# A nanobody against a Lachnospiraceae DUF1284 protein

The starting design was a nanobody (VHH) of 119 residues that sat with all three CDR loops against its target, a DUF1284 domain-containing protein from Lachnospiraceae. All structures and outcomes described here were predicted by computation, and none was measured in an experiment.

Target sequence: MNLILRPHHLLCTQSYEGRGYSPQFVENMDKITDILRKPTPTRICLKRDTDSLCEKCPNKLGENQCRGQDHVKKIDEKVLQYFHLEEKEYEYQSLIGKIREEMKEEILEDICGECSWYQNDGCIIRECVGIEG

Starting nanobody: QVQLVESGGGLVQAGGSLRLSCAASGSILSKNRMGWYRQAPGKQRELVAAIGRRGSIRYADSVKGRFTISRDNAKNTVYLQMNSLKPGDTAVYYCNLKLFLTYGIRSYWGQGTQVTVSS

Co-folded model of the target and the binder:
């Protein structure tokens, strides 16, 4: 299975708890997180494009096009820069471990601060990455 | 296997109080996040209150100042004191335990306890 993740989805796949934009999005996110959330290594391809999660997202407007595209591209770039990542294949478990070790509150706020899920809907990313306990 | 058992629900008039309890089987309560969620008919399950591994506490805006979450590690029990109840608080209330694993999160849920607030 060839999973593609865009950079900021490295955070969202950690915090996902079964809520989403639509039943189709939730079904897709359930499948993807079931694959990712294993103790055994899972390979993913990191790309700054619409990805496997985007395939069922109601905000997807077309190939490499998303509602709010400028904002999404900016936060993807921030993730790559903050964590020194490239668009290549990674082991998901190692990658989220690196992010959790290096994450700081100011970085998380810079990436997620304008996300409605983060602001309003009880997103648990702060606990996932160890900022809140 | 962790089991969570809620109790303390029931029917209460608006302005009244209830105290929900959630007893956990096993000995992992004190090192994990515990929370109360609620689900009204036709709505998605929503967070009400949570207490973190190190004691941080979070409330939904709709219950701040009226509800208090607490934990008794000796009894493996988490509580939700609900004061000044409103008809809008009517829902099934679920206890939740979250484990934060290196590869993701794992949630355990209770069976739920009904809270009905009459006007």
């Amino acid at each position: 299975m060839n999973l593609i993740l865009r950079p900021h989805h490295l955070l969202c796949t950690q915090s996902y708890e079964g809520r989403g934009y639509s039943p189709q999005f939730v079904e897709n996110m359930d499948k993807i997180t079931d694959i990712l959330r294993k103790p055994t290594p899972t390979r993913i391809c990191l790309k700054r494009d619409t990805d496997s999660l985007c395939e069922k997202c109601p905000n997807k407007l077309g190939e490499n096009q998303c509602r709010g595209q400028d904002h999404v591209k900016k936060i993807d770039e921030k993730v790559l820069q903050y964590f020194h990542l490239e668009e290549k294949e990674y082991e998901y478990q190692s990658l989220i471990g690196k992010i959790r070790e290096e994450m700081k509150e100011e970085i998380l706020e810079d990436i997620c601060g304008e996300c409605s899920w983060y602001q309003n809907d009880g997103c648990i990313i702060r606990e996932c990455v160890g900022i809140e306990g | 296997q962790v089991q969570l058992v809620e109790s303390g629900g029931g029917l209460v008039q608006a302005g009244g109080s209830l105290r929900l309890s959630c007893a956990a089987s096993g000995s992992i309560l004190s090192k994990n996040r515990m929370g109360w969620y609620r689900q009204a008919p036709g709505k998605q399950r929503e967070l009400v209150a949570a207490i973190g591994r190190r004691g941080s506490i979070r409330y939904a805006d709709s219950v701040k100042g009226r509800f208090t979450i607490s934990r008794d590690n000796a009894k493996n029990t988490v509580y939700l004191q609900m004061n000044s109840l409103k008809p809008g608080d009517t829902a099934v209330y679920y206890c939740n335990l979250k484990l934060f694993l290196t590869y993701g999160i794992r949630s355990y849920w209770g069976q739920g306890t009904q809270v009905t607030v009459s006007s």

Residues are numbered sequentially along each chain, without an antibody numbering scheme.

In CDR1, Arg33 formed a salt bridge with the target's Glu127. In CDR2, Arg54 and Ser56 met Gly133 at the end of the target chain, while Arg58 hydrogen-bonded to the backbone of target Cys123. In CDR3, Lys98 paired with target Glu17, and Phe100 lay against target Ile124, Glu127 and Cys128. The backbones of binder Leu101 and Thr102 bonded to target Arg100, Tyr103 covered the target's Arg37 to Pro39 stretch, and Ile105 touched target Arg37 and Ile124.

## Arg53 to Glu

The first mutant changed Arg53 to Glu in CDR2, where the arginine had only grazed target Gly133. Relative to the starting design, the mutation was predicted to benefit binding, and it was carried forward.

Glu53 also just brushed Gly133. Elsewhere, binder Arg58 gained a salt bridge with target Glu127, while Phe100 lost its contact with target Ile124 and Thr102 its bond to target Arg100. Removing a positive charge from an arginine-rich loop may have helped its neighbours settle, but the contacts of residue 53 itself did not explain the gain.

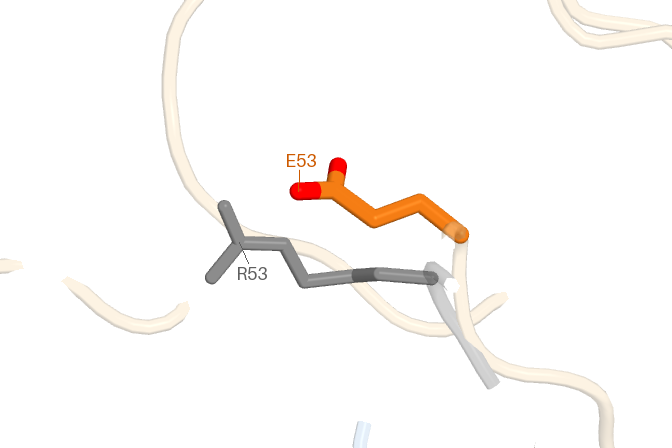
Arg53 to Glu, with the old side chain gray and the new one orange; target residues, blue in the close-ups, are too distant to appear here. Only one of the repeated predictions is pictured each time, with dashes for its possible hydrogen bonds; only those that persist from model to model count as bonds in the text.

## Arg33 to Tyr

Changing Arg33 to Tyr replaced the CDR1 residue that paired with target Glu127. Given this mutation, predicted binding dropped below that of the best design so far, and Arg33 stayed.

The mutant could not be placed reliably on the target, so its contacts were unknown. Tyrosine can donate a hydrogen bond but has no positive charge, which made loss of the salt bridge a likely cause.

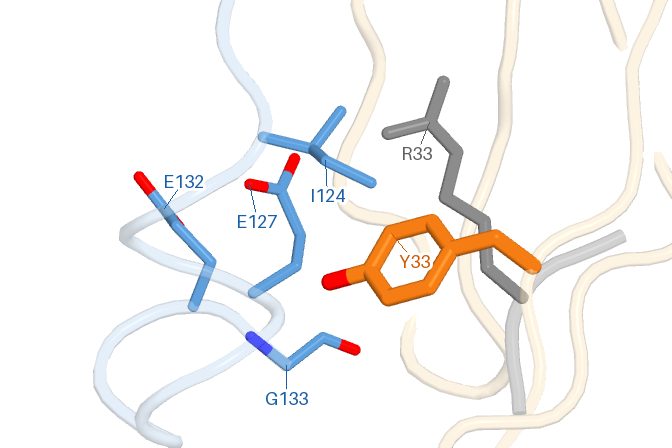
Arg33 to Tyr, beside target Ile124, Glu127, Glu132 and Gly133.

## Glu53 to Arg, Ser56 to Gly and Thr102 to Gln

This mutant combined Glu53 to Arg and Ser56 to Gly in CDR2 with Thr102 to Gln in CDR3. Ser56 had rested on target Gly133 and shared a backbone hydrogen bond with it. Glu53 had only skimmed that residue, as Thr102 had target Ile96 and Arg100. With all three mutations, affinity was expected to decrease sharply, and none was kept.

No dependable binding pose emerged. Restoring Arg53 undid an earlier gain, and glycine may have loosened CDR2, but the individual effects could not be separated.

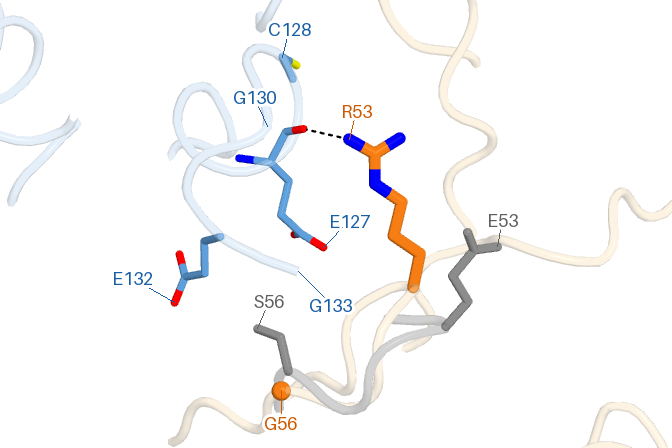
Glu53 to Arg and Ser56 to Gly, with target Glu127, Cys128, Gly130, Glu132 and Gly133.

## Arg54 to Tyr

The mutation Arg54 to Tyr altered a CDR2 residue that lay against target Gly133 and bonded to it backbone to backbone. The Tyr54 form was predicted to grip the target far less tightly than the best design so far, and it was set aside.

Its position on the target was uncertain. Tyrosine could in principle make the same backbone bond, so the cause may have lain in the side chain: arginine's charge plausibly suited the acidic end of the target chain.

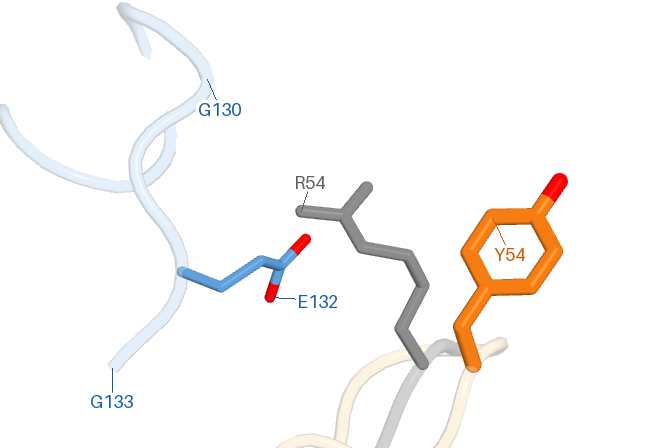
Arg54 to Tyr, near target Gly130, Glu132 and Gly133.

## Ile105 to Leu

In CDR3, Ile105 to Leu exchanged a side chain touching target Ile124 for its isomer. Were it adopted, the target was expected to be held about as tightly as before, so the best design so far kept Ile105.

Leu105 also rested on Ile124. The two side chains match in size and hydrophobicity, and moving the branch point apparently mattered little.

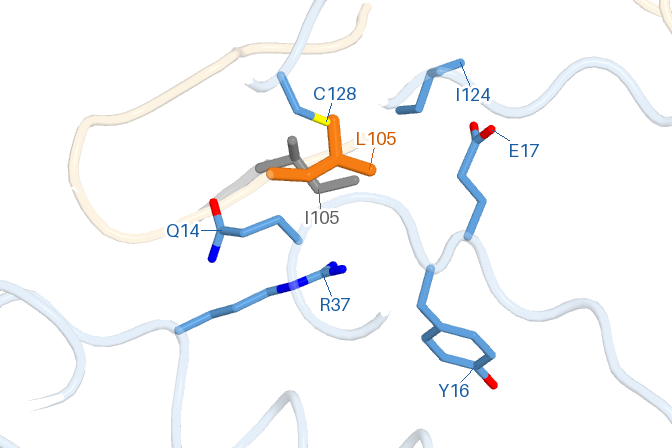
Ile105 to Leu, among target Gln14, Tyr16, Glu17, Arg37, Ile124 and Cys128.

## Tyr59 to Asn, Leu101 to Asp and Gly104 to Leu

Here Tyr59 to Asn in CDR2 accompanied Leu101 to Asp and Gly104 to Leu in CDR3. Tyr59 had made no lasting target contact, Leu101 had bonded through its backbone to target Arg100, and Gly104 had lightly touched target Arg37. Relative to the best design so far, the set was predicted to be highly detrimental to binding and was discarded.

The complex had no trustworthy pose. Aspartate may have been costly to strip of water, or leucine may have crowded the loop at position 104. An indirect effect of Asn59 was also possible.

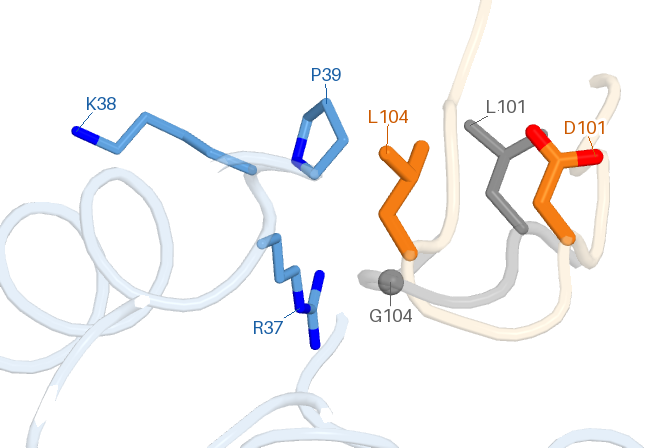
Gly104 to Leu and Leu101 to Asp, with target Arg37, Lys38 and Pro39.

## Gly55 to Thr, Ser56 to Ala and Tyr103 to Leu

This mutant joined Gly55 to Thr and Ser56 to Ala in CDR2 with Tyr103 to Leu in CDR3. Both CDR2 residues had made backbone hydrogen bonds with target Gly133, and Tyr103 had lain across target Arg37, Lys38 and Pro39. Given these mutations, computed binding dropped steeply, and the best design so far was unchanged.

No new contacts could be assigned with confidence. Threonine permits fewer backbone shapes than glycine, and leucine lacks tyrosine's broad, flat face, so two patches may have suffered at once. No single mutation could be blamed.

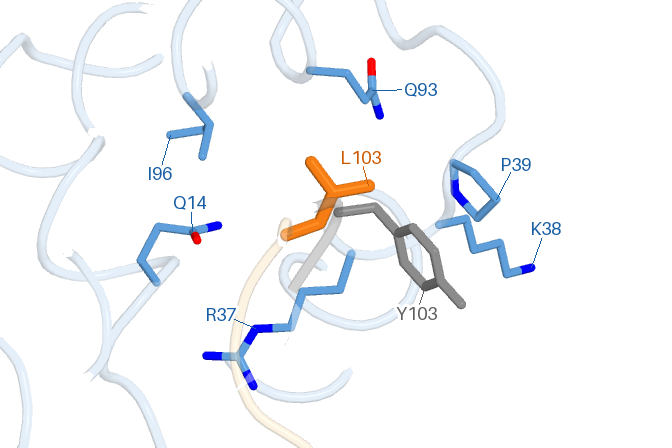
Tyr103 to Leu, with target Gln14, Arg37, Lys38, Pro39, Gln93 and Ile96.

## Lys98 to Asn

Near the base of CDR3, Lys98 to Asn replaced a residue that touched target Ile124 and formed a salt bridge with target Glu17. With this mutation, affinity was expected to increase, and the mutant became the best design so far.

Asn98 retained only the Ile124 contact. Binder Arg33 gained a hydrogen bond to the backbone of target Gly122 and a contact with Ile124, and framework Tyr37 met target Arg19. Binder Arg54 and Gly55 lost their backbone bonds to target Gly133. The shorter, neutral side chain may have let this face of the nanobody seat more closely, outweighing the lost salt bridge.

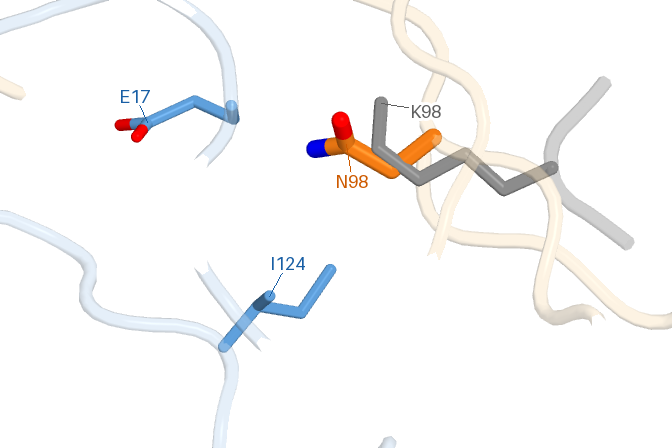
Lys98 to Asn, beside target Glu17 and Ile124.

## Arg33 to Pro

Arg33 to Pro changed a CDR1 residue that now engaged the target's Gly122 backbone, Ile124 and Glu127. The Pro33 form was modelled as gripping the target much less tightly, and it was not retained.

The prediction gave no reliable arrangement of the two proteins. Like tyrosine, proline could not supply a charge to pair with Glu127, and its constrained backbone may also have distorted the end of CDR1.

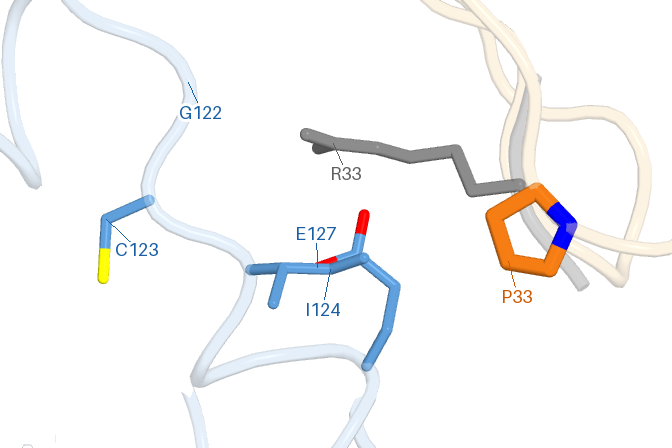
Arg33 to Pro, laid onto the earlier design's pose, with target Gly122, Cys123, Ile124 and Glu127.

## Ile105 to Pro

Ile105 to Pro altered a CDR3 residue that by now touched target Glu17 and Ile124 and bonded through its backbone to target Arg37. With proline adopted, the target was predicted to be held more tightly, so Pro105 joined Glu53 and Asn98 in the best design so far.

Pro105 kept the backbone bond and nestled against target Gln14, Arg37, Ile124 and Cys128. Elsewhere, binder Arg33 lost contact with target Ile124, Tyr103 with target Ile96, and Leu101 lost its bond to target Arg100. Since leucine had made little difference, the gain probably came from the ring, which could both fit this hollow and stiffen CDR3.

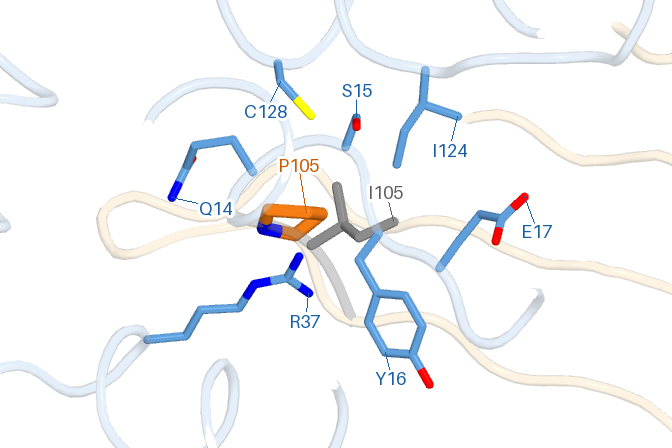
Ile105 to Pro, among target Gln14, Glu17, Arg37, Ile124 and Cys128.

## Tyr103 to Arg

In CDR3, Tyr103 to Arg replaced the ring lying over target Arg37, Lys38, Pro39 and Gln93. Relative to the best design so far, the mutation was predicted to harm binding, and Tyr103 remained.

Arg103 still touched Pro39 and Gln93, hydrogen-bonded to the backbones of Lys38 and Pro39, and bonded through its own backbone to Gln93. Framework Gln44 also gained a bond to the backbone of target Tyr21. These bonds apparently did not repay the lost packing against Arg37 and Lys38, and a positive charge beside those basic residues may have added a cost.

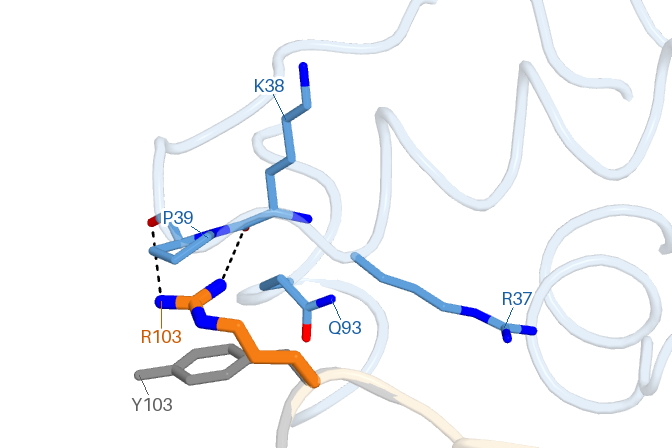
Tyr103 to Arg, with target Arg37, Lys38, Pro39 and Gln93.

## Arg33 to Pro, Arg58 to Asn and Ser107 to Lys

This mutant carried one mutation in each CDR: Arg33 to Pro, Arg58 to Asn and Ser107 to Lys. Both arginines had paired with target Glu127 and bonded to the target backbone, at Gly122 and Cys123 respectively, although Arg58 lay near the like charge of target Arg126. Ser107 had touched target Glu17. Given all three, predicted binding fell heavily, and the set was dropped.

No convincing pose was found. Pro33 had already been very damaging alone and might have sufficed here, so little could be learned about the other two mutations.

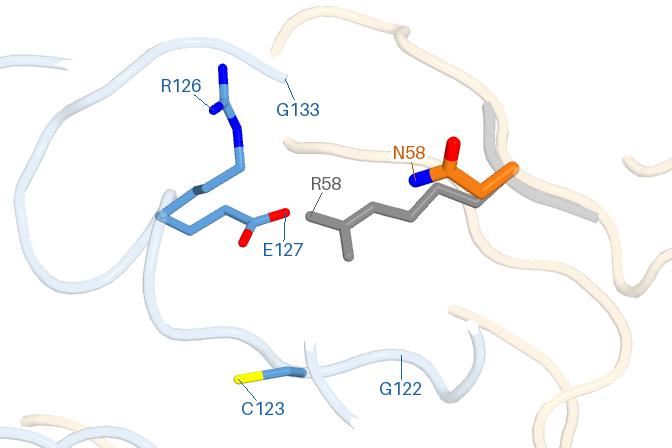
Arg58 to Asn, laid onto the earlier design's pose, with target Gly122, Cys123, Arg126, Glu127 and Gly133.

## Ser30 to Arg, Glu53 to Tyr and Ile57 to Leu

Ser30 to Arg in CDR1 came with Glu53 to Tyr and Ile57 to Leu in CDR2. None of the old residues was in steady contact with the target at this stage. With these mutations, affinity was expected to rise, and all three were carried forward.

Tyr53 lay against target Gly133 and made a backbone hydrogen bond with it. Binder Arg54 regained the same interactions, and Arg33 added packing against target Glu127. Arg30 and Leu57 made no consistent target contact. Renewed engagement of the target's tail was a plausible reason, although Tyr53 was not tested alone and could not be given the credit.

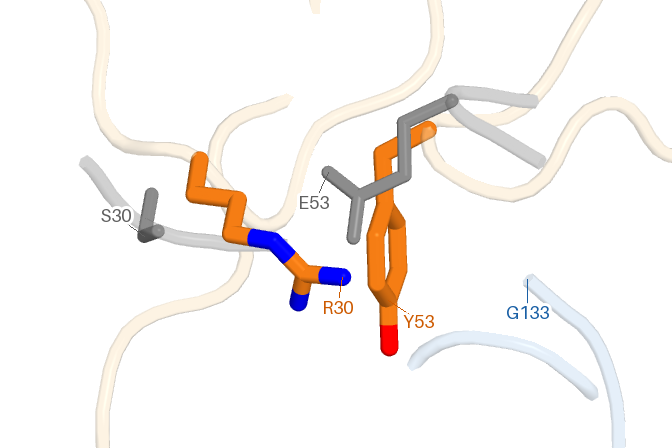
Glu53 to Tyr and Ser30 to Arg, with target Gly133.

## Gly52 to Leu

Gly52 to Leu added a side chain at a CDR2 position that had only grazed target Gly133. The Leu52 form was predicted to grip the target less tightly than the best design so far, and glycine was kept.

Leu52 pressed against target Glu127 and Glu132, while binder Tyr53 gained contacts with Glu127 and Arg33 with target Ile124. However, binder Arg58 lost both its salt bridge to Glu127 and its bond to target Cys123, and Ser56 came away from Glu132. The added bulk seemed to displace interactions worth more than those it created.

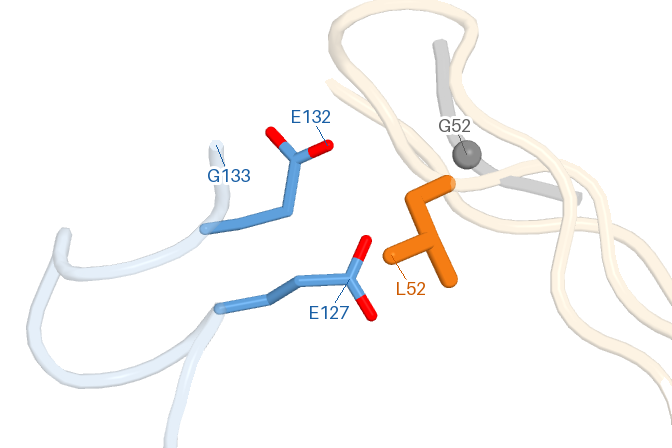
Gly52 to Leu, beside target Glu127, Glu132 and Gly133.

## Pro105 to Val

Pro105 to Val replaced the CDR3 ring that touched target Gln14, Arg37, Ile124 and Cys128. Were valine adopted, the target was expected to be held far more weakly, so proline stayed.

Val105 preserved the backbone bond to Arg37 but packed only against Ile124, which binder Arg33 now also touched. Together with the isoleucine and leucine results, this suggested that hydrophobicity alone could not match proline's shape and rigidity.

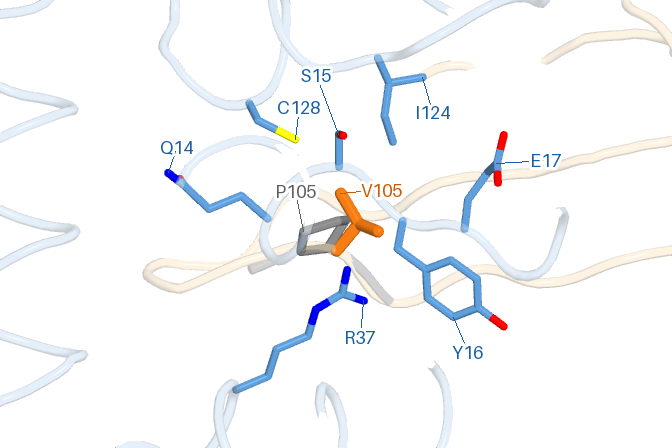
Pro105 to Val, among target Gln14, Glu17, Arg37, Ile124 and Cys128.

## The final design

The best design overall carried Ser30 to Arg, Arg53 to Tyr (by way of Glu), Ile57 to Leu, Lys98 to Asn and Ile105 to Pro. It was predicted to bind far better than the starting design, and its interface was modelled with confidence.

Final nanobody: QVQLVESGGGLVQAGGSLRLSCAASGSILRKNRMGWYRQAPGKQRELVAAIGYRGSLRYADSVKGRFTISRDNAKNTVYLQMNSLKPGDTAVYYCNLNLFLTYGPRSYWGQGTQVTVSS

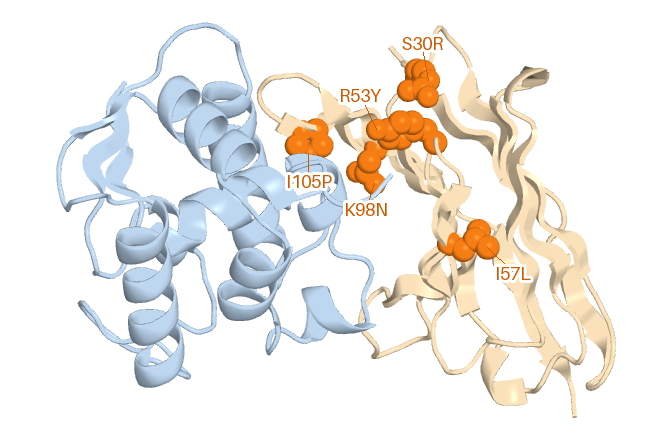
The whole final complex, with the target pale blue, the binder pale orange and the side chains that differ from the start as orange spheres.

## What this target wants from a binder

The predictions favored positive charge facing the target's Glu127 and Glu132. Binder Arg33 and Arg58 supplied it and also bonded to the target backbone at Gly122 and Cys123. Nearby, the favored CDR2 had a small Gly52, with Tyr53, Arg54 and Ser56 holding target Gly133. That residue ended the modelled chain, so its contacts might differ in a longer protein.

In CDR3, the predictions favored rings: Pro105 among target Gln14, Arg37, Ile124 and Cys128, and Tyr103 over the target's Arg37 to Pro39 stretch. Phe100 covered target Ile124, Glu127 and Cys128, though it was never varied. At binder position 98, a short, neutral asparagine was preferred to lysine. Framework Tyr37, Arg45, Leu47 and Trp109, also untested, extended the interface over the target's loops around Arg19 and Gly122.

The changes to avoid, by these predictions, were removing the charge at binder position 33 or 54, adding bulk at 52, placing arginine at 103, and replacing Pro105 with a branched aliphatic side chain. New contacts were not enough when they came at the expense of the Glu127 salt bridges or the close packing of CDR3.